# Nanobody substitutions against UPF0225 protein Rmet_0111

The target is UPF0225 protein Rmet_0111 from Cupriavidus metallidurans.

Target sequence: MTNKGRAGTGPAPCPCGNGAYDTCCGRFHRGEASPPTAEALMRSRYSAYVLGDVSWLRQTWHASTCPPDLSADPGTNWLGLTVKSHAQQDATHATVEFVARYKVGGRAHRLHELSRFVFESREPGEASRWLYVDGDLREPA

Starting nanobody, numbered sequentially along the chain: QLQLVESGGGLVQAGGSMRLSCAASRNIDGYVVGWHRQAPGKQRELVAKIFGGSTYYADSVKGRFTISRDNTKNTVYLQMNSLKVEDTAVYYCAARRIFTSSYYWGQGTQVTVSS

The two are predicted to dock like this:
């Protein structure tokens, strides 16, 4: 059920669903490149969540909205990610609409969010990068 | 459109106990549910959270506060024992999905601990 990589004869699949981990989200996690779009960042954050990479999540979260209690959630079985749309409103603002599914305590849950991203320096003097801010939850009534 | 309603606050003597309730308008077992508090002149701080079988407590309340969930009632509780004057605050229930910082907030309930 999880989309974490497996031992085998081929390259491990990326949890985000976009090919092999090493040439997809892995290159961002290893610091070999920065995600070039908000969608690429969002996919890399999903993959980081699946893999328990809390450091990537924290460094790519806008400081104003990063939860203070951010941790890995090992009781979570991730079932998949679907990107429904992405739009860049201007050079520094973008949105990504996605659905992620996960299972906790034997029950499946559906996260649907229109997420907001900004392109800016996280700290003075650092290069700008896409950062996750927050979003609008699109949950059934 | 998840709605959260806190109850159970009020006045209590130091050393006493109190239980807060956070009633949700629908099932919340897929959410990270937390209690936050804001004392006068201070920033809001996370006190306790529950997700799945895991809990978290701020150091200032460990051993005194217990968070729990009753999924049949869509309710999360905060049991507060051995209360201290510094626990005086407005206590807010908040829920978010994992993976996001998009919160639903309750309106808050006042807890006042008198010496």
């Amino acid at each position: 059920m999880t989309n974490k990589g497996r031992a085998g004869t081929g390259p491990a699949p990326c949890p985000c669903g976009n090919g092999a981990y090493d040439t997809c989200c892995g290159r961002f996690h290893r610091g070999e490149a920065s995600p070039p779009t908000a969608e690429a960042l969002m996919r890399s954050r999903y993959s980081a969540y699946v893999l328990g990479d809390v450091s990537w999540l924290r460094q790519t979260w806008h400081a104003s909205t990063c939860p203070p209690d951010l941790s890995a959630d090992p009781g979570t079985n991730w079932l998949g990610l679907t990107v429904k749309s992405h739009a860049q409103q201007d050079a520094t603002h973008a949105t990504v609409e996605f659905v992620a599914r996960y299972k906790v305590g034997g029950r499946a849950h559906r996260l649907h969010e229109l997420s907001r991203f900004v392109f800016e320096s996280r700290e003075p003097g650092e290069a700008s990068r896409w950062l996750y801010v927050d979003g609008d939850l699109r949950e059934p009534a | 459109q998840l709605q959260l309603v806190e109850s159970g606050g009020g006045l209590v003597q130091a050393g006493g106990s109190m239980r807060l309730s956070c009633a949700a308008s629908r099932n919340i077992d897929g959410y990270v549910v937390g209690w936050h508090r804001q004392a006068p002149g201070k920033q809001r701080e996370l006190v306790a959270k529950i997700f799945g079988g895991s809990t978290y407590y701020a150091d200032s309340v460990k051993g005194r506060f217990t968070i729990s969930r009753d999924n049949t009632k869509n309710t999360v509780y905060l049991q507060m024992n051995s209360l201290k004057v510094e626990d005086t605050a407005v206590y807010y229930c908040a829920a978010r999905r994992i993976f996001t910082s998009s919160y639903y907030w309750g309106q808050g309930t006042q807890v006042t601990v008198s010496s």

Every structure and binding outcome here comes from computational prediction rather than measurement.

## Design 1: Tyr104→Asn

In the binder's CDR3, Tyr104 rests on target Leu137 and hydrogen-bonds to target Glu139. Does Tyr104→Asn raise, lower or preserve predicted binding?

It preserves it. Asn104 makes no stable contact, so the tyrosine seems dispensable, perhaps because new contacts elsewhere compensate. The starting sequence remains the working design.

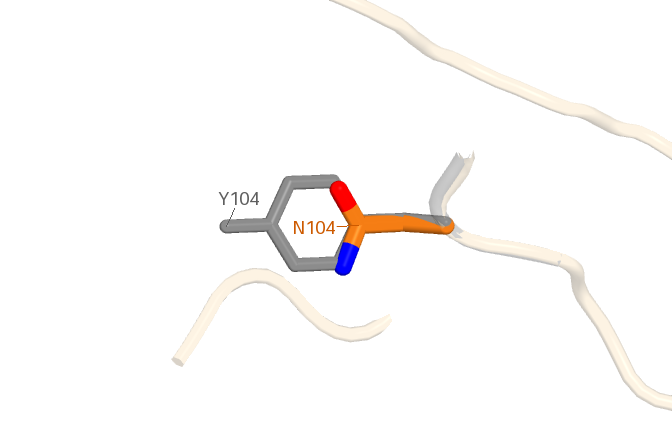
Tyr104→Asn, with the old binder overlaid on the new pose, the old side chain gray and the new one orange; target residues, blue in close-ups, are too distant to appear. In every panel, a dashed line is a polar contact in that particular model; the text follows the consensus of the predictions, so the two can differ.

## Design 2: Asp29→Gln

Asp29, in CDR1, forms a salt bridge with target Arg107. Is Asp29→Gln a help, a hindrance or neither?

A hindrance to predicted binding. Gln29 lies against target Arg107 and His109 and hydrogen-bonds to the backbone of target Val104. These contacts may not repay the lost salt bridge, though binder Tyr104 also loses its hydrogen bond to target Glu139.

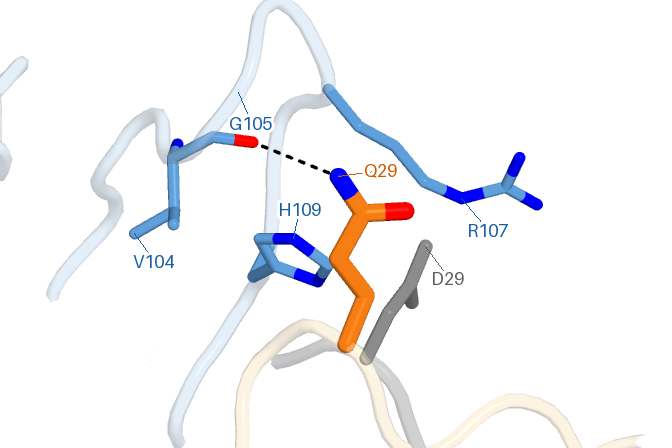
Asp29→Gln with target Val104, Gly105, Arg107 and His109.

## Design 3: Asp29→Leu

Suppose Asp29→Leu replaces the same partner of target Arg107. Would that be an upgrade?

No, a large predicted downgrade. The nanobody cannot be placed reliably on the target. A purely hydrophobic side chain probably suits this polar, positively charged patch poorly.

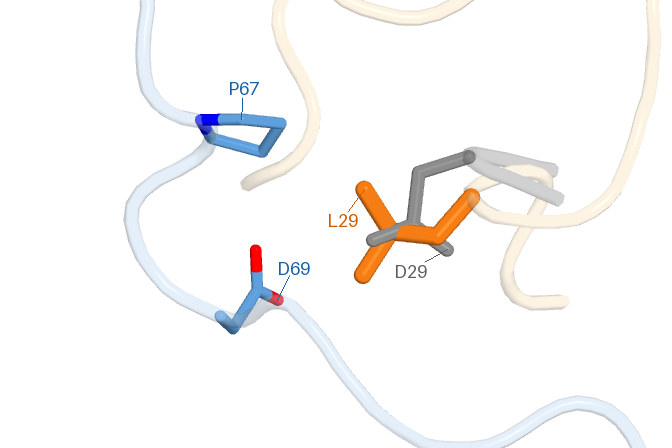
Asp29→Leu, with the old binder overlaid on the new pose, beside target Pro67 and Asp69.

## Design 4: Thr100→Ser

Thr100, in CDR3, sits against target Leu111 and Glu113. What consequence does Thr100→Ser have for binding?

Predicted binding becomes stronger, and this becomes the working design. Ser100 still touches target Leu111 and hydrogen-bonds to target Glu113 and Tyr132, while binder Tyr56 reaches target Asp69. Shedding a methyl group may let the hydroxyl settle more comfortably.

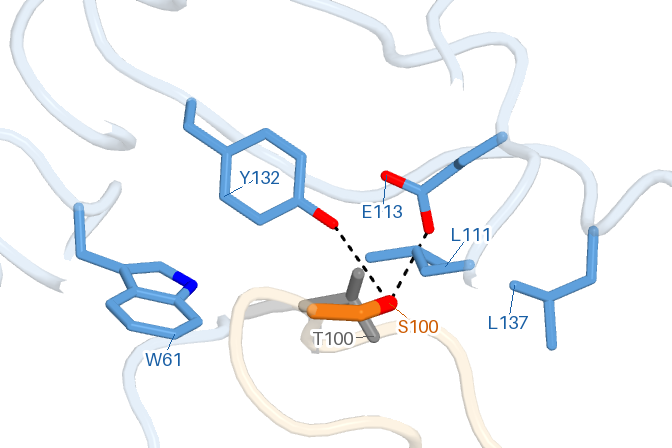
Thr100→Ser among target Leu111, Glu113 and Tyr132.

## Design 5: Asp29→Glu/Arg96→Lys/Ser101→His

Binder Asp29 bonds with target Arg107 and His109. In CDR3, Arg96 meets target Pro67 and Asp69, and Ser101 nestles among target Trp61, Thr65, Tyr132 and Val133. Does Asp29→Glu/Arg96→Lys/Ser101→His undermine what the working design does well?

Yes, predicted binding suffers badly, and no dependable pose emerges. Histidine may be too bulky for the serine's niche, but the three effects cannot be separated.

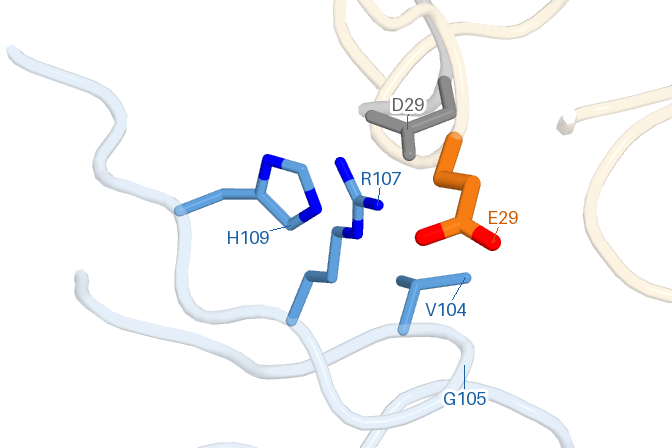
Asp29→Glu near target Val104, Arg107 and His109.

## Design 6: Asp29→Glu/Val32→Ile/Phe99→Met

In CDR1, Asp29 bonds with target Arg107 and His109, and Val32 grazes target Asp69. Phe99, in CDR3, fills a target pocket of Met42, Arg45, Tyr46, Tyr49, Phe98 and Leu111. Is Asp29→Glu/Val32→Ile/Phe99→Met better, worse or a tie?

Better, by prediction, and all three substitutions carry forward. Glu29 keeps the salt bridge, Ile32 has no lasting contact, and Met99 lies against target Tyr46, Tyr49, Trp78, Phe98 and Leu111. Flexible methionine may adapt well to this aromatic pocket, but no single substitution can take the credit.

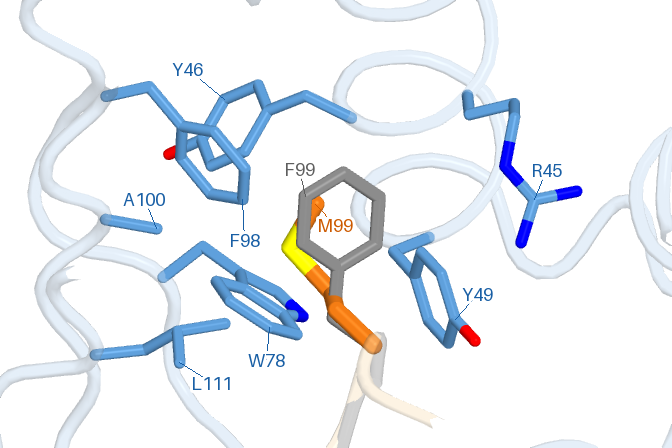
Phe99→Met among target Tyr46, Tyr49, Trp78, Phe98 and Leu111.

## Design 7: Ser101→Ala

Binder Ser101 hydrogen-bonds to target Trp61 and the backbone of target Val133. Does Ser101→Ala raise, lower or preserve binding?

Predicted binding is preserved, and serine stays. Ala101 gives up those bonds but fits against target Trp61, Tyr132 and Asp134, keeping a backbone hydrogen bond to Tyr132. The hydroxyl appears optional.

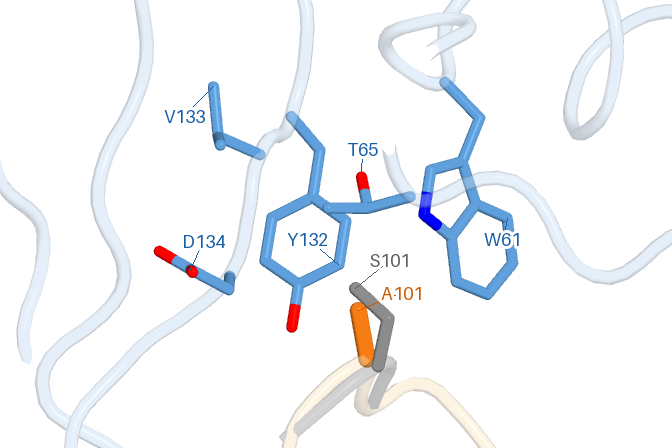
Ser101→Ala with target Trp61, Tyr132, Val133 and Asp134.

## Design 8: Ser102→Arg

Ser102, in CDR3, touches target Leu137 and hydrogen-bonds to target Glu113 and the Gly135 backbone. What is the verdict on Ser102→Arg: help, hindrance or neither?

Neither, really, in the prediction, so it is not kept. Arg102 gains a salt bridge with target Asp136, but loses the bond to Glu113 and approaches the target's positive Arg116. These effects plausibly cancel.

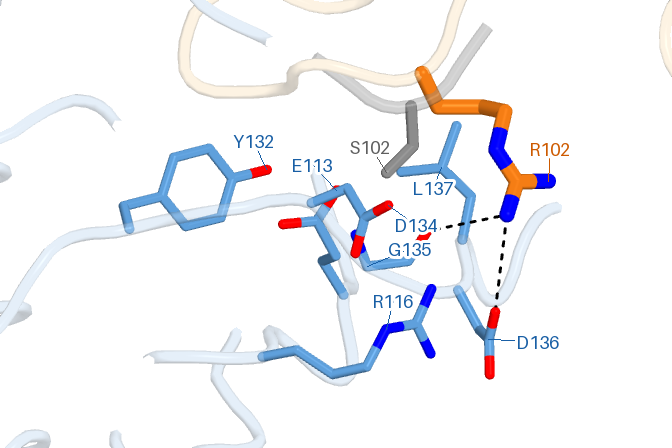
Ser102→Arg with target Glu113, Arg116, Gly135 and Asp136.

## Design 9: Glu29→Asn

Binder Glu29 pairs with target Arg107. Would swapping in Glu29→Asn be an upgrade?

No, predicted binding is more of a wash, and glutamate stays. Asn29 leans on target Arg107 and His109 and hydrogen-bonds to the histidine. A suitably placed neutral polar group can apparently stand in for the charge.

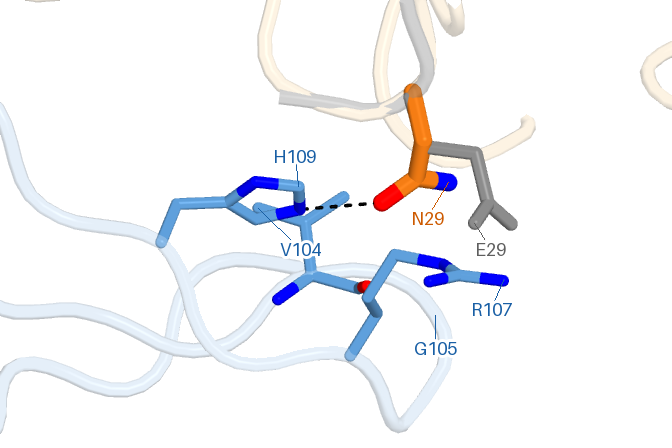
Glu29→Asn beside target Arg107 and His109.

## Design 10: Tyr56→Asn

Tyr56, in CDR2, rests against target Asp69. What does Tyr56→Asn do to binding?

Predicted binding is essentially unchanged, and tyrosine stays. Asn56 only brushes target Ser71, suggesting that the ring's contact contributes little.

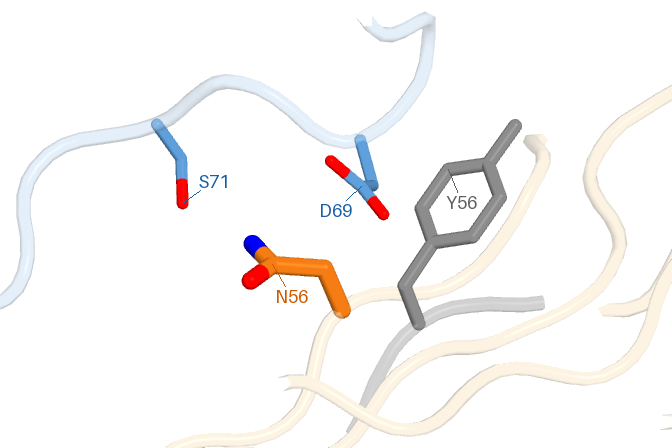
Tyr56→Asn with target Asp69 and Ser71.

## Design 11: Gly52→Thr

Gly52, in CDR2, scarcely reaches target Val104. Does Gly52→Thr undermine the working design?

No, it keeps pace in the prediction, though it is not adopted. Thr52 makes the same glancing contact, so its added side chain seems to find little to grip.

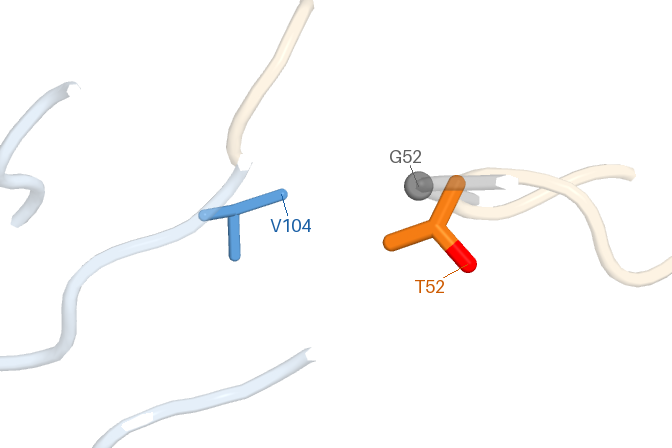
Gly52→Thr near target Val104.

## Design 12: Ser100→Thr

Binder Ser100 touches target Leu111 and hydrogen-bonds to target Glu113. Is the reversal Ser100→Thr better, worse or a tie?

A predicted tie, so serine stays. Thr100 touches both residues without the hydrogen bond. Serine's earlier advantage may depend on the surrounding sequence, and a regained salt bridge between binder Arg96 and target Asp69 could compensate here.

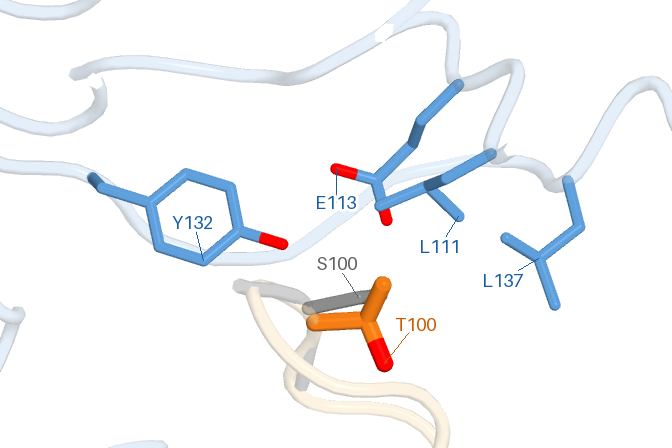
Ser100→Thr with target Leu111, Glu113, Tyr132 and Leu137.

## Design 13: Arg97→Ala

Arg97, in CDR3, hydrogen-bonds to target Tyr102, lies on target Leu111 and forms a salt bridge with target Glu139. Does Arg97→Ala raise, lower or preserve binding?

It preserves predicted binding, and the working design stands. Ala97 touches only target Leu137. Binder Gln1 now engages target Glu139, which may offset some of the loss, but the contacts do not fully explain the tolerance.

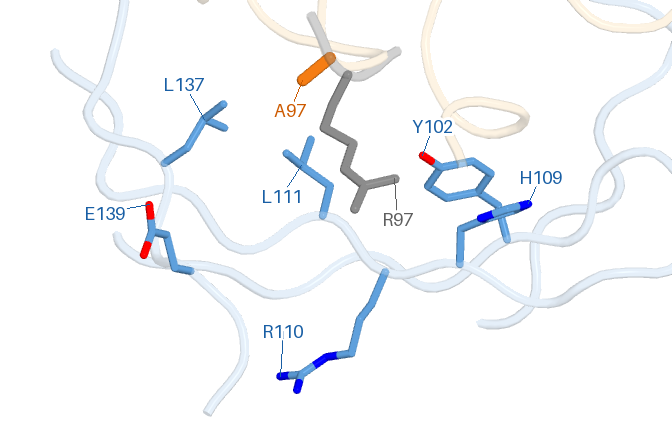
Arg97→Ala with target Tyr102, Leu111, Leu137 and Glu139.

## Design 14: Ile98→Thr

Ile98, in CDR3, presses against target Tyr49, Trp78 and Tyr102. Would you call Ile98→Thr a help, a hindrance or neither?

A help to predicted binding, and it joins the working design. Thr98 stays against target Trp78 and Tyr102 and adds a hydrogen bond to target Asp73. Threonine probably suits this mixed site by offering a methyl group to the rings and a hydroxyl to the acid.

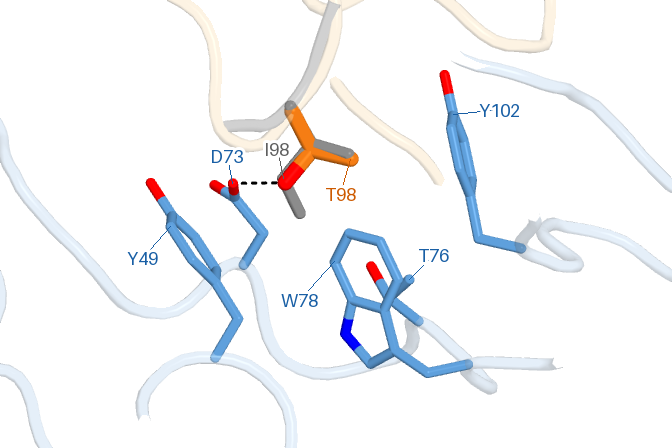
Ile98→Thr among target Tyr49, Asp73, Trp78 and Tyr102.

## Design 15: Phe51→Lys

Phe51, in CDR2, lies across target Asp73 and Val104. Suppose Phe51→Lys goes in: is that an upgrade?

No, a steep predicted downgrade. Lys51 forms a salt bridge with target Asp73 and a hydrogen bond with target Thr76, but leaves Val104. The binder's framework Leu46 also loses hold of target Pro68 and Asp69. The new polar bonds apparently cannot replace the lost packing.

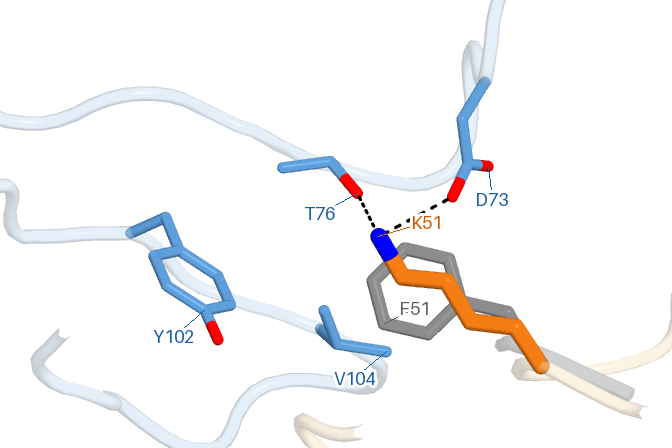
Phe51→Lys with target Asp73, Thr76, Tyr102 and Val104.

## Design 16: Ser101→Gly

Binder Ser101 contacts target Trp61, Thr65, Tyr132 and Val133. What consequence does Ser101→Gly have?

Little or none for predicted binding, and serine stays. Gly101 retains only the backbone hydrogen bond to target Tyr132, which suggests that the main chain matters more here than the side chain.

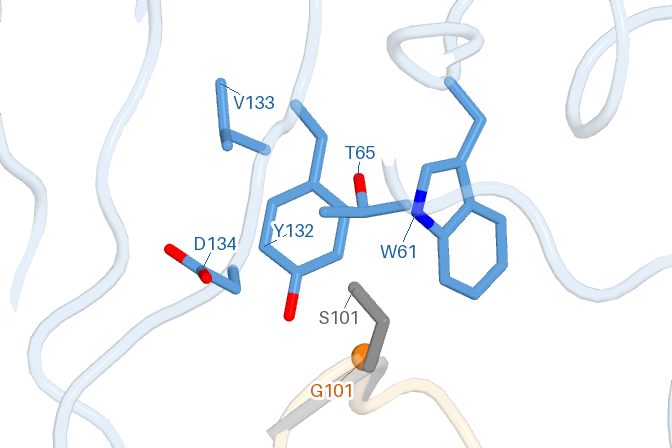
Ser101→Gly with target Trp61, Thr65, Tyr132 and Val133.

## Design 17: Asn27→Trp

Asn27, in CDR1, makes faint contact with target Arg107. Does Asn27→Trp undermine the working design's strengths?

No, modelled binding keeps pace, and asparagine is retained. Trp27 settles against target Arg107, but this contact may be too peripheral to add much.

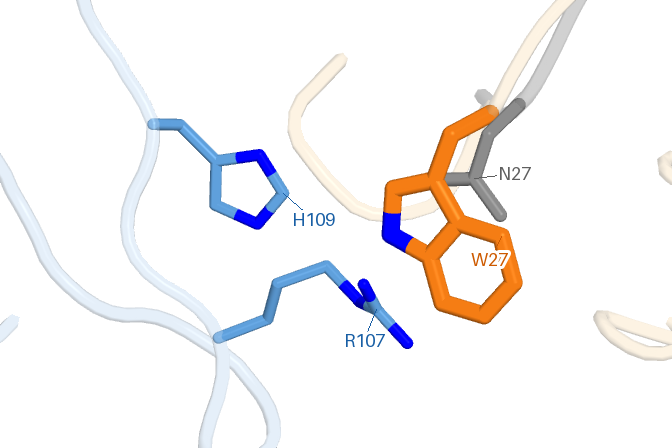
Asn27→Trp beside target Arg107 and His109.

## Design 18: Tyr56→Arg/Ser100→Trp/Ser101→Gln

Binder Tyr56 touches target Asp69, Ser100 meets target Leu111 and Glu113, and Ser101 sits by target Trp61 and Tyr132. How would you tag Tyr56→Arg/Ser100→Trp/Ser101→Gln: better, worse or tie?

Far worse in the prediction, with no trustworthy bound arrangement. Replacing two neighbouring serines with large residues probably crowds the interface, although no substitution is tested alone.

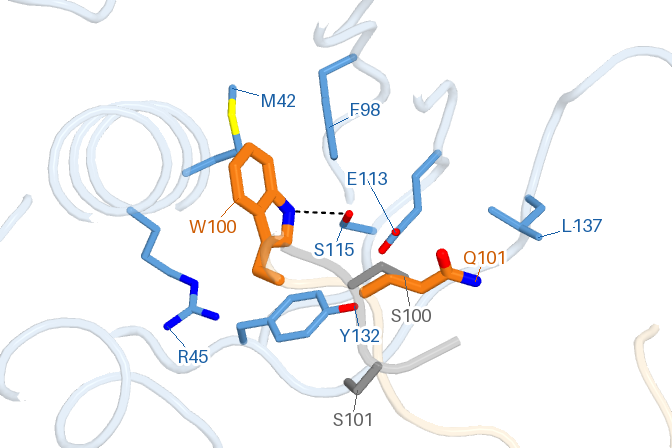
Ser100→Trp/Ser101→Gln with target Met42, Arg45, Phe98, Glu113 and Tyr132.

## Design 19: Ser100→Thr

With Thr98 now in the binder, Ser100 still touches target Leu111 and hydrogen-bonds to target Glu113. Does Ser100→Thr raise, lower or preserve binding in this setting?

It lowers predicted binding, so serine stays. Thr100 touches target Leu111 and hydrogen-bonds to target Glu113 and Tyr132, so its own contacts do not explain the drop. The extra methyl may shift other residues, since binder Met99 loses target Leu111 and binder Arg26 loses its salt bridge with target Glu139.

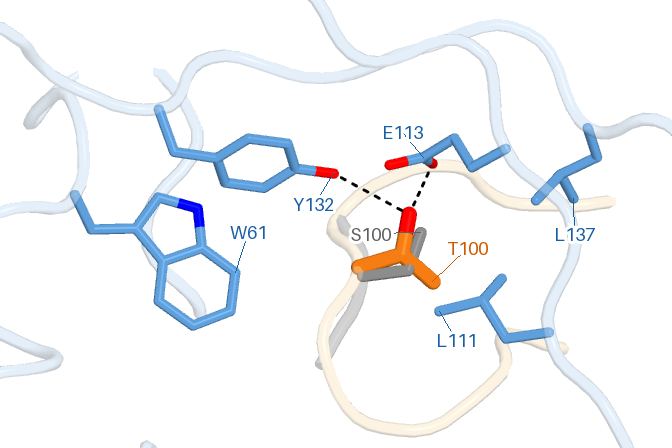
Ser100→Thr with target Trp61, Leu111, Glu113 and Tyr132.

## Which design comes out best?

Design 14 does, with far better predicted binding than the start and a confidently modelled interface. It carries Asp29→Glu/Val32→Ile/Ile98→Thr/Phe99→Met/Thr100→Ser.

Final sequence: QLQLVESGGGLVQAGGSMRLSCAASRNIEGYIVGWHRQAPGKQRELVAKIFGGSTYYADSVKGRFTISRDNTKNTVYLQMNSLKVEDTAVYYCAARRTMSSSYYWGQGTQVTVSS

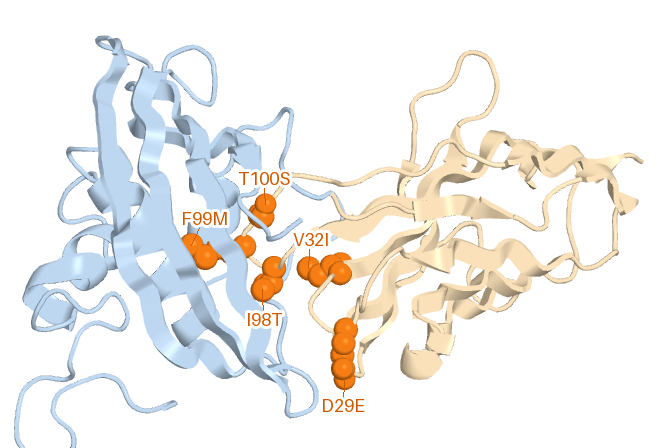
The whole final complex, with the target pale blue, the binder pale orange and the side chains that differ from the start as orange spheres.

## What does this target want from a binder?

The predictions favor an interface centred on binder positions 98 to 101 in CDR3. Threonine at 98 spans target Asp73 and the nearby aromatic rings. A hydrophobic residue at 99 fills the pocket around target Tyr46, Tyr49 and Phe98, though methionine is supported only as part of a triple substitution. At 100, serine beside target Glu113 matches or beats threonine. At 101, serine, alanine and glycine all keep the backbone bond to target Tyr132.

Outside CDR3, the predictions favor phenylalanine over lysine at binder position 51, against target Asp73 and Val104, and an acid or asparagine at 29, facing target Arg107. Binder positions 27, 52, 56, 97, 102 and 104 each tolerate the one substitution tried, without gain.

The predictions argue against leucine or glutamine at 29 and against trading the ring at 51 for a salt bridge. Bulky residues at 100 and 101 also look best avoided, although that evidence comes only from combined substitutions.